Editing a nanobody against an AdoMet activation domain-containing protein

The target, an AdoMet activation domain-containing protein from Spirochaetota: MEVLLSVEEVLPSLDRTIKGMGYRANSMEPYFIVLAQKGLENAGSLIGPRGIYVEYELKAVSRNEGYFIIGDRKFYPGPRILDRLATARYIVAFAVTIGAEIGLRIRGLAEQGAPVEAYMLDFIAGLAADNVAEAVQRRAETDAATRGLGCTERFSPGYCGWPVAAQKTLFSLLPPNPCGISLNASSMMTPEKSVSGVFGTGPGMGRKAYGCGGCDKENCPERRRMT

The starting nanobody: EVQLVESGGGLVQPGGSLRLSCAASGFTFGRHLIAWFRQAPGKEREGVSGIISGSGITYYADSVKGRFTISSDNAKNTVYLQMNSLRPEDTAVYYCARVGPFRGGSKFLDLFDYWGKGTLVTVSS

This is the structural model for those sequences.
């Protein structure tokens, strides 16, 4: 199901942007705050949020062999993701993007000798892409709730011990070029500011904070907050 | 604590090559702009190249475009600067820096609060 999304739903707030960068607003110079505000305005005119999700019955789980099966595809997500998904009734596959235009602008800024603006816009774009994924999950959670089902947190190939190569298998469970997203030979998404993954649905399921002690990726979007 | 340690400097003849390394600790590497700066004796510190390692976005000063290449290895928390076709005017102390709490001003340099101690590159006959 393709999800209708507005820019306003997914654009991060200024406070979220500053906190996400690891700073407190009261510890930042006013110039940087102005740059963040300008970056948010630019992102607002450049992003084209799109998302899609497809629900599959969880056909099989093997804890001994480390896999789950949805559709006709087998996935080896690692023991921690498998433990979270093993009791699901359904697995939802999703893909989201904020489009290609913002990435072109970011690279253009860097090429034009404006690397600070490129850095700011790139950071904001990452947050917006995560917000699209969150918005898509919330739509699926609403649908699941009408059936008395809760949802897990999101899991993505390339993070927390799940090989990025699984992304090709995941995309085989979505319509062709979902939301205009394609994969290259290395299983990386184009546009670059895209997110794909899964989450489980089932009776009594809920989101849990995923501890970074079990994830070996420094760029994992689910890493613990700085505090 | 945030730490940046440069290495790979040395003496090289004009036309030669060097690769500088910046090993970082104390922060999440791929969310920050990391940059190389250089300072020749009696001159102001100037930006050379930068990378946002998580996105692969790179920046080069006009004076080094086509000769220098910045890259990162996020698993090793290290940024590299491959310097080819070196010239005597590239002689400087090279510093690795990370964007920090911004202090005002609008120059690229003004946005970096965390610095390594530098590594000397000498390009001489």
């Amino acid at each position: 199901m393709e999800v209708l999304l507005s820019v306003e739903e997914v654009l991060p707030s200024l406070d979220r942007t500053i906190k996400g960068m690891g700073y407190r607003a009261n510890s930042m110079e006013p110039y940087f705050i102005v740059l963040a505000q300008k970056g948010l305005e630019n992102a607002g005119s450049l992003i084209g949020p799109r998302g899609i999700y497809v629900e599959y019955e969880l056909k099989a789980v093997s804890r001994n062999e480390g896999y789950f099966i949805i559709g006709d595809r087998k996935f080896y997500p690692g023991p921690r993701i498998l433990d979270r998904l093993a009791t699901a009734r359904y697995i939802v596959a999703f893909a989201v993007t904020i489009g290609a235009e913002i990435g072109l602008r970011i690279r253009g800024l860097a090429e034009q000798g404006a690397p600070v603006e490129a850095y700011m816009l790139d950071f904001i774009a990452g947050l917006a892409a995560d917000n699209v994924a969150e918005a898509v999950q919330r739509r699926a959670e609403t649908d699941a709730a009408t059936r008395g089902l809760g949802c897990t947190e999101r899991f993505s190939p390339g993070y927390c011990g799940w090989p990025v190569a699984a992304q090709k298998t995941l995309f085989s469970l979505l319509p062709p070029n979902p939301c205009g997203i394609s994969l290259n030979a290395s299983s990386m998404m184009t546009p670059e500011k895209s997110v794909s993954g899964v989450f489980g649905t089932g009776p009594g399921m809920g989101r849990k904070a995923y501890g970074c002690g079990g994830c070996d990726k420094e760029n994992c979007p689910e890493r613990r907050r700085m505090t | 604590e945030v730490q940046l340690v440069e290495s790979g400097g040395g003496l090289v003849q004009p036309g030669g090559s060097l690769r500088l390394s910046c090993a970082a600790s104390g922060f999440t590497f791929g969310r920050h702009l990391i940059a190389w700066f250089r300072q020749a004796p009696g001159k102001e510190r100037e930006g050379v190249s930068g990378i946002i390692s998580g996105s692969g976005i790179t920046y080069y000063a006009d004076s080094v475009k086509g000769r220098f290449t910045i890259s990162s290895d996020n698993a090793k928390n290290t940024v590299y600067l491959q310097m080819n076709s070196l010239r005597p005017e590239d002689t400087a102390v090279y510093y690795c820096a990370r964007v920090g709490p911004f202090r005002g001003g609008s120059k690229f340099l003004d946005l970096f609060d965390y610095w390594g101690k530098g590594t000397l590159v000498t390009v001489s006959s």

The site is largely helical. Binder residues L33, I52, Y59, V99, F108 and L111 gather around a nonpolar patch formed by target P115, V116 and Y119. CDR2 also reaches target I106, R107 and D122, while CDR3 meets target Y23, E29, Y31 and F32. Numbering is sequential along each chain and follows no antibody scheme.

All structures and outcomes here are computed predictions, with no binding measurements behind them. Each step edits the parent sequence, meaning the best design so far, and is compared with it.

Step 1. Problem: Binder F27 in CDR1 has no stable target contact, while R98 in CDR3 hydrogen-bonds to target Y23. How does F27W+R98E fare? Solution: It ranks lower, and the parent sequence stays. No reliable binding pose emerges. Reversing the charge at 98 may disrupt the bond to Y23, although the larger ring at 27 could also contribute.

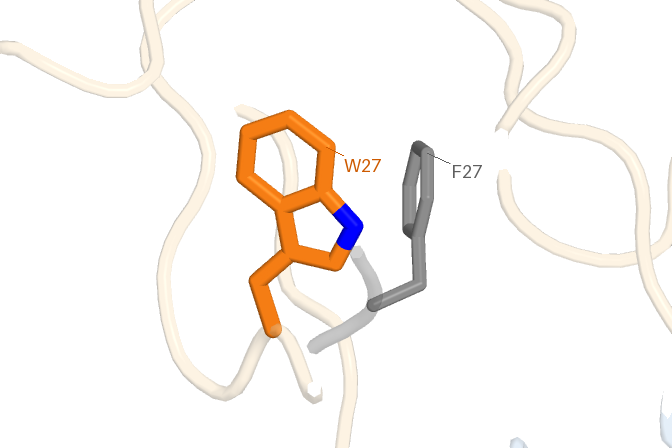
F27W, with no target residue near enough to draw; close-ups show the old side chain in gray, the new one in orange and target residues in blue. Each close-up shows one of several predicted models, with close polar atoms joined by dashes; only those that persist from model to model count as bonds in the text.

Step 2. Problem: Binder I57 in CDR2 rests against target I106 and R107. F102 in CDR3 touches target F32 and shares a backbone hydrogen bond with target E29. What does I57V+F102N do? Solution: The pair scores above the parent sequence and replaces it. V57 keeps the same partners, while N102 only grazes E29. Binder I52 gains target A118 and D122, and binder Y59 gains target A110, but binder S55 loses its hydrogen bond to D122. Smaller side chains may let CDR2 settle differently, though neither edit can be credited alone.

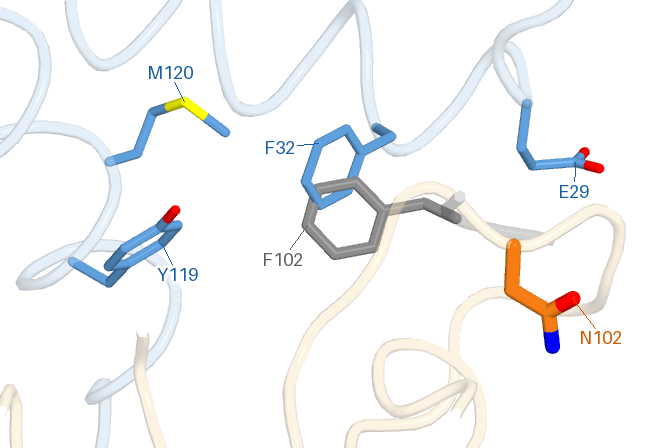
F102N with target E29, F32, Y119 and M120.

Step 3. Problem: In CDR3, V99 lies against target Y119, and P101 against target Y23. What follows from V99L+P101E? Solution: The variant ranks far lower and is dropped, with no dependable placement on the target. Leucine may crowd a snug space, or glutamate may remove proline's hold on the loop shape while putting charge beside an aromatic ring.

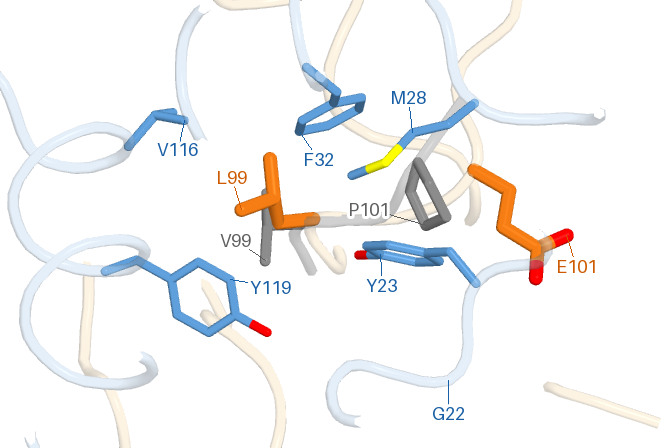
V99L+P101E with target G22, Y23, M28, F32, V116 and Y119.

Step 4. Problem: Binder I52 in CDR2 contacts target A118, Y119 and D122. How does I52H compare? Solution: It scores far below the parent sequence, which is kept. The pose becomes uncertain. A flat, polar ring probably cannot reproduce the fit of a branched hydrocarbon against this helix.

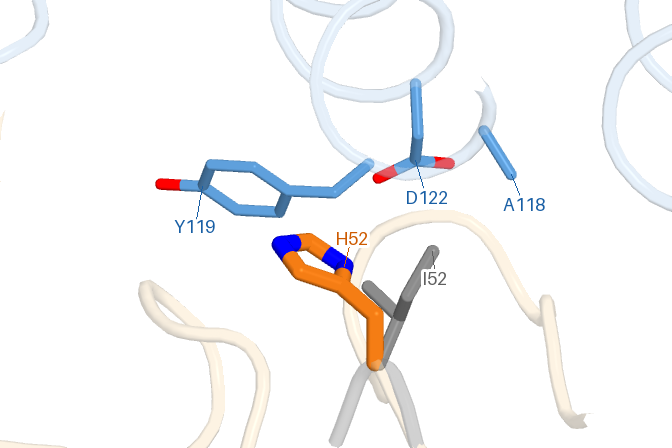
I52H laid onto the parent sequence's pose, with target A118, Y119 and D122.

Step 5. Problem: Binder R103 in CDR3 only brushes target E29. What happens with the charge reversal R103D? Solution: The ranking is about level, so the edit is not carried forward. D103 still just brushes E29. Binder S55 regains its bond to target D122, while binder S106 loses contact with target Y31. Position 103 seems too peripheral for its charge to matter much.

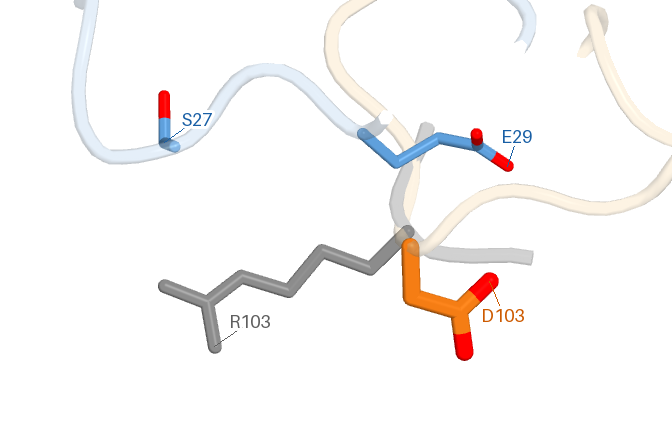
R103D with target S27 and E29.

Step 6. Problem: Binder I52 sits against target A118, Y119 and D122, and G104 in CDR3 skims target E29. Where does I52W+G104L land? Solution: Far below the parent sequence, and both edits are discarded. No convincing complex is predicted. Tryptophan may be too bulky beside the helix, and replacing glycine may restrict a turn in CDR3.

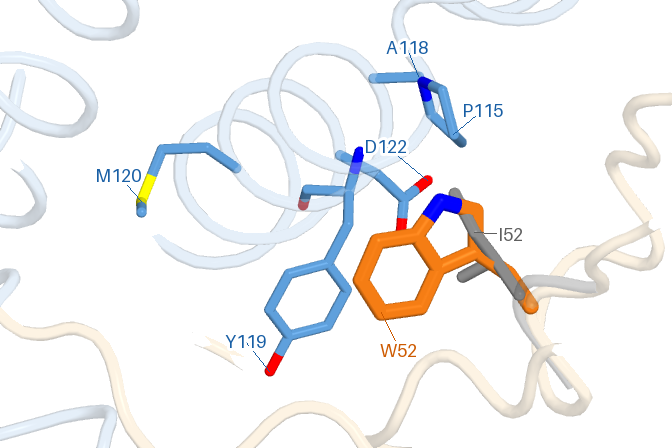
I52W laid onto the parent sequence's pose, with target P115, A118, Y119, M120 and D122.

Step 7. Problem: Binder Y59 in CDR2 covers target A110, G113 and P115, while F108 in CDR3 covers target P115 and V116. What is the effect of Y59L+F108D? Solution: The design ranks much lower and is set aside, its pose unresolved. The edits remove aromatic rings from around P115, and burying aspartate against nonpolar groups is probably costly. Their separate effects are unknown.

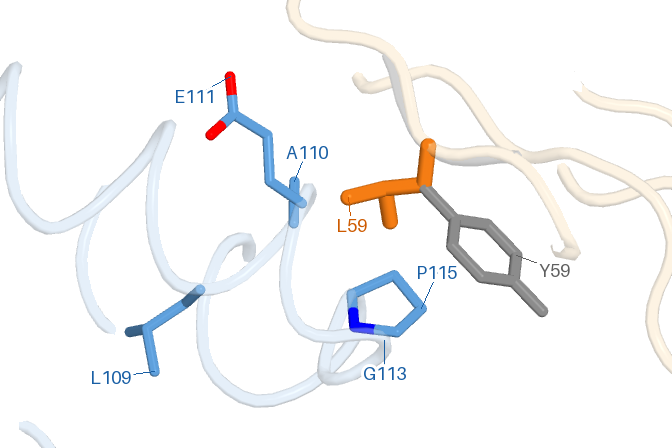
Y59L laid onto the parent sequence's pose, with target L109, A110, E111, G113 and P115.

Step 8. Problem: In CDR2, S55 makes only faint contact with target D122, and V57 meets target I106 and R107. How does S55R+V57M score? Solution: It falls far below the parent sequence, which stands. No trustworthy pose is found. Arginine could in principle pair with D122, but these longer side chains may not fit, and target R107 may repel the added positive charge.

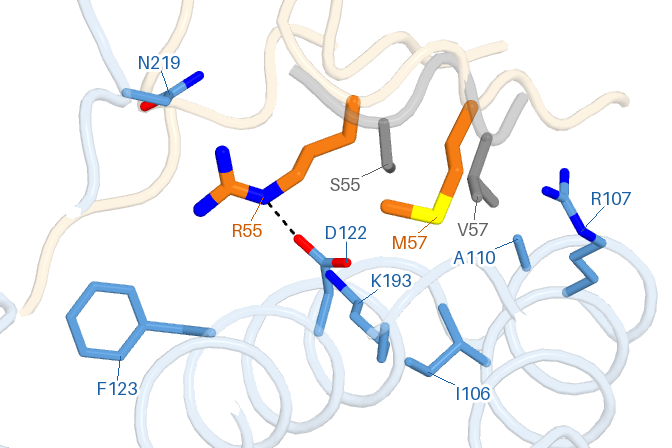
S55R+V57M with target I106, R107, A110, D122, F123, K193 and N219.

Step 9. Problem: Binder H32 in CDR1 lightly touches target Y119. What comes of H32Y? Solution: This variant ranks higher and becomes the parent sequence. Y32 lies against Y119 and hydrogen-bonds to the backbone of target M21. The bond from binder S55 to target D122 returns. Meanwhile, binder R31 loses its backbone bond to Y119, and binder I52 and V57 lose target A118 and R107, respectively. Tyrosine's longer reach likely helps by carrying a hydroxyl to the target backbone.

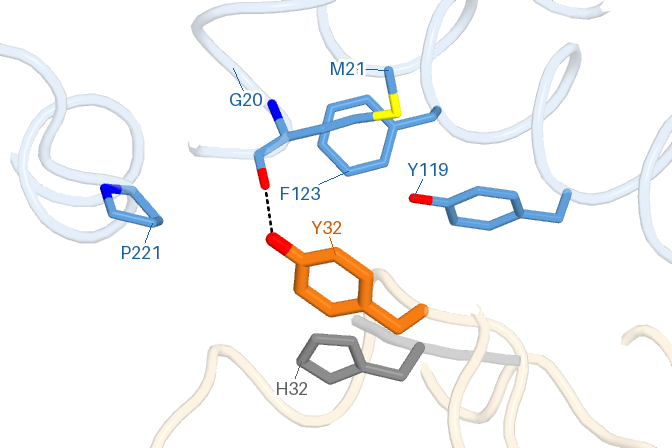
H32Y with target G20, M21, Y119, F123 and P221.

Step 10. Problem: Binder L111 in CDR3 nestles among target Y31, F32, L35 and V116. How does L111P rank? Solution: Much lower, so leucine stays. Proline keeps the other partners but misses L35, and the pose shifts. Binder R31 regains its backbone bond to target Y119 but leaves target F123, while binder Y59 and S106 lose target G113 and Y31, respectively. Proline's shorter reach and constrained backbone probably disturb the fit well beyond this position.

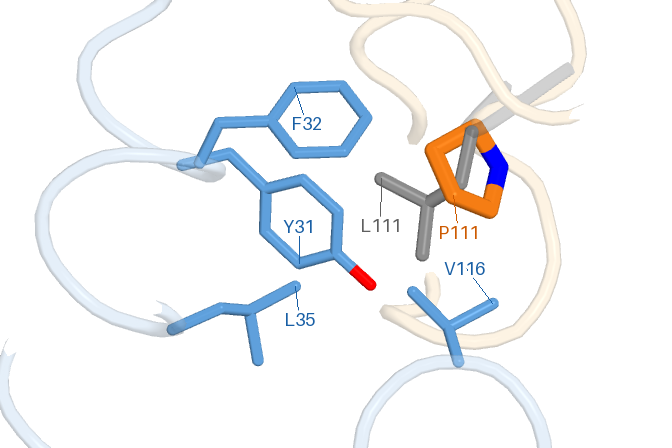
L111P with target Y31, F32, L35 and V116.

Step 11. Problem: Binder L33 in CDR1 presses against target P115, V116 and Y119, and S106 in CDR3 touches target Y31. What does L33T+S106D bring? Solution: It scores far below the parent sequence and is not kept. The binder cannot be placed with confidence. Threonine may cover the central patch poorly, or aspartate may be hard to accommodate beside Y31.

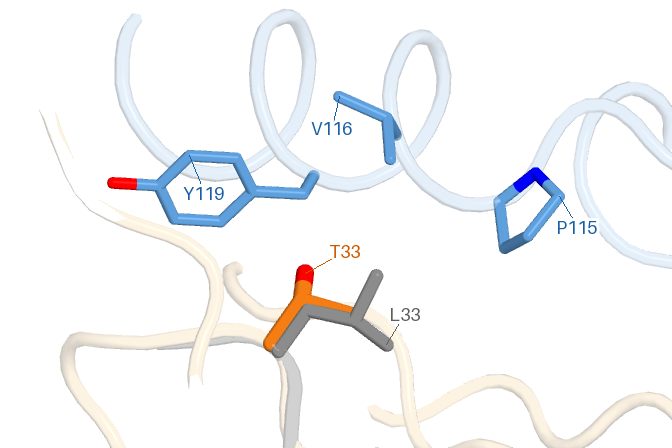
L33T laid onto the parent sequence's pose, with target P115, V116 and Y119.

Step 12. Problem: Binder V57 now contacts target I106, while Y114 in CDR3 grazes target Y23. How does V57E+Y114V turn out? Solution: The parent sequence remains, as the variant ranks far lower and has no settled pose. Although target R107 is nearby, glutamate may be a poor neighbour for nonpolar I106. Losing Y114 could also alter the base of CDR3.

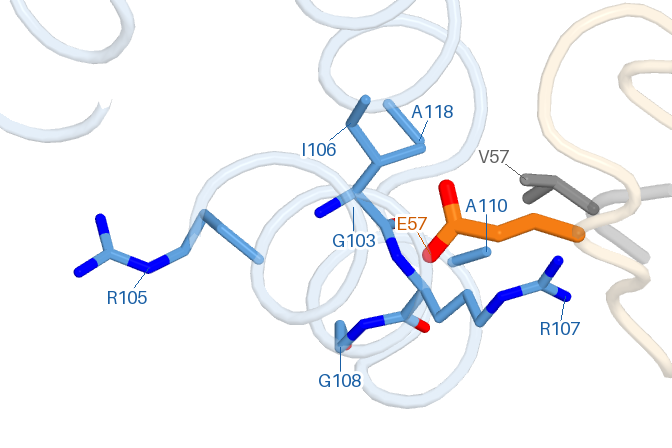
V57E laid onto the parent sequence's pose, with target residues including I106, R107 and A110.

Step 13. Problem: Binder G30 in CDR1 has no lasting target contact, and V57 touches target I106. What results from G30S+V57I? Solution: The pair scores above the parent sequence and is carried forward. S30 hydrogen-bonds to target N219, and the restored I57 reaches target R107 as well as I106, although binder I52 loses target D122. The new bond, the fuller packing or both may explain the gain.

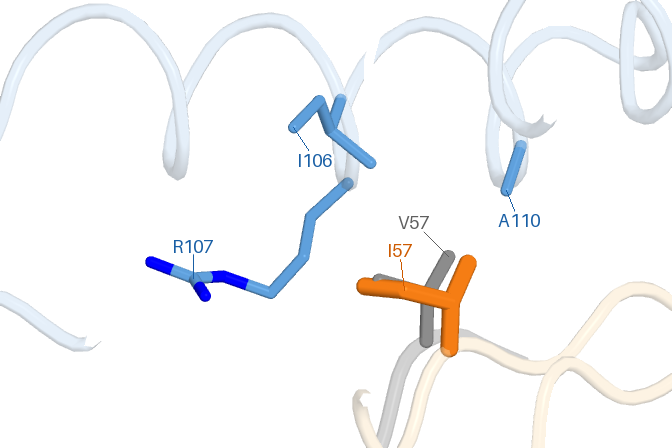
V57I with target I106, R107 and A110.

Step 14. Problem: Binder I52 now rests on target Y119. Where does I52S rank? Solution: Far lower, leaving the parent sequence unchanged. No reliable pose is predicted. Serine probably leaves a gap beside Y119, which, together with the histidine and tryptophan variants, suggests that both size and nonpolar character matter here.

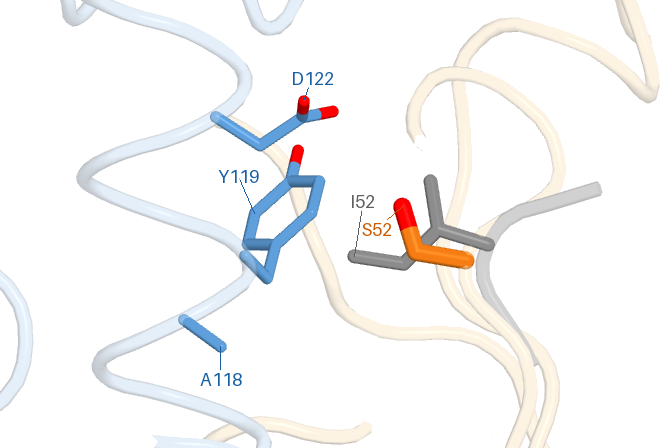
I52S laid onto the parent sequence's pose, with target A118, Y119 and D122.

The best design comes from step 13 and ranks far higher than the start. It carries G30S+H32Y+F102N, with position 57 back at isoleucine.

Its sequence: EVQLVESGGGLVQPGGSLRLSCAASGFTFSRYLIAWFRQAPGKEREGVSGIISGSGITYYADSVKGRFTISSDNAKNTVYLQMNSLRPEDTAVYYCARVGPNRGGSKFLDLFDYWGKGTLVTVSS

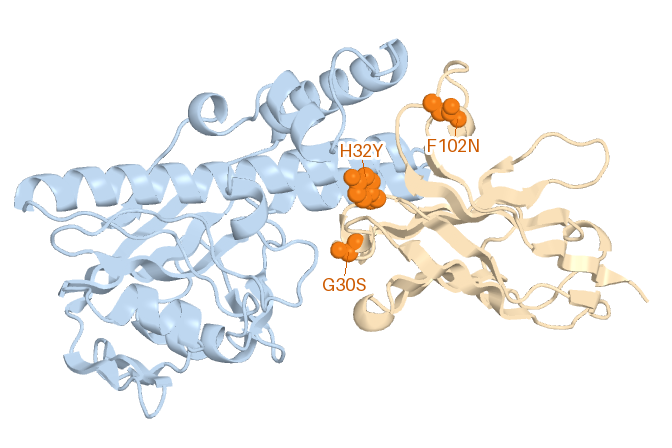
The whole final complex, with the target in pale blue, the binder in pale orange and side chains that differ from the start as orange spheres.

For this target, the predictions favor close nonpolar cover over P115, V116 and Y119. The binder supplies it through aliphatic L33, I52, V99 and L111 and aromatic Y59, F108 and F112. Single edits give the clearest support for isoleucine at 52 and leucine at 111, while the others rest on paired edits or contacts alone. On the flanks, binder P101 meets target Y23, M28 and F32, and either isoleucine or valine at 57 fits against target I106.

Around this core, the predictions favor neutral hydrogen-bonding side chains: tyrosine at binder position 32 for the target M21 backbone and, less certainly, serines at 30 and 55 for target N219 and D122. Binder position 102 can do without an aromatic ring, and 103 tolerates either charge. The predictions argue against polar or oversized residues at 52 and proline at 111. Judging from paired edits, they also disfavor reversing the charge at 98 or adding charge at 55, 57, 101, 106 or 108.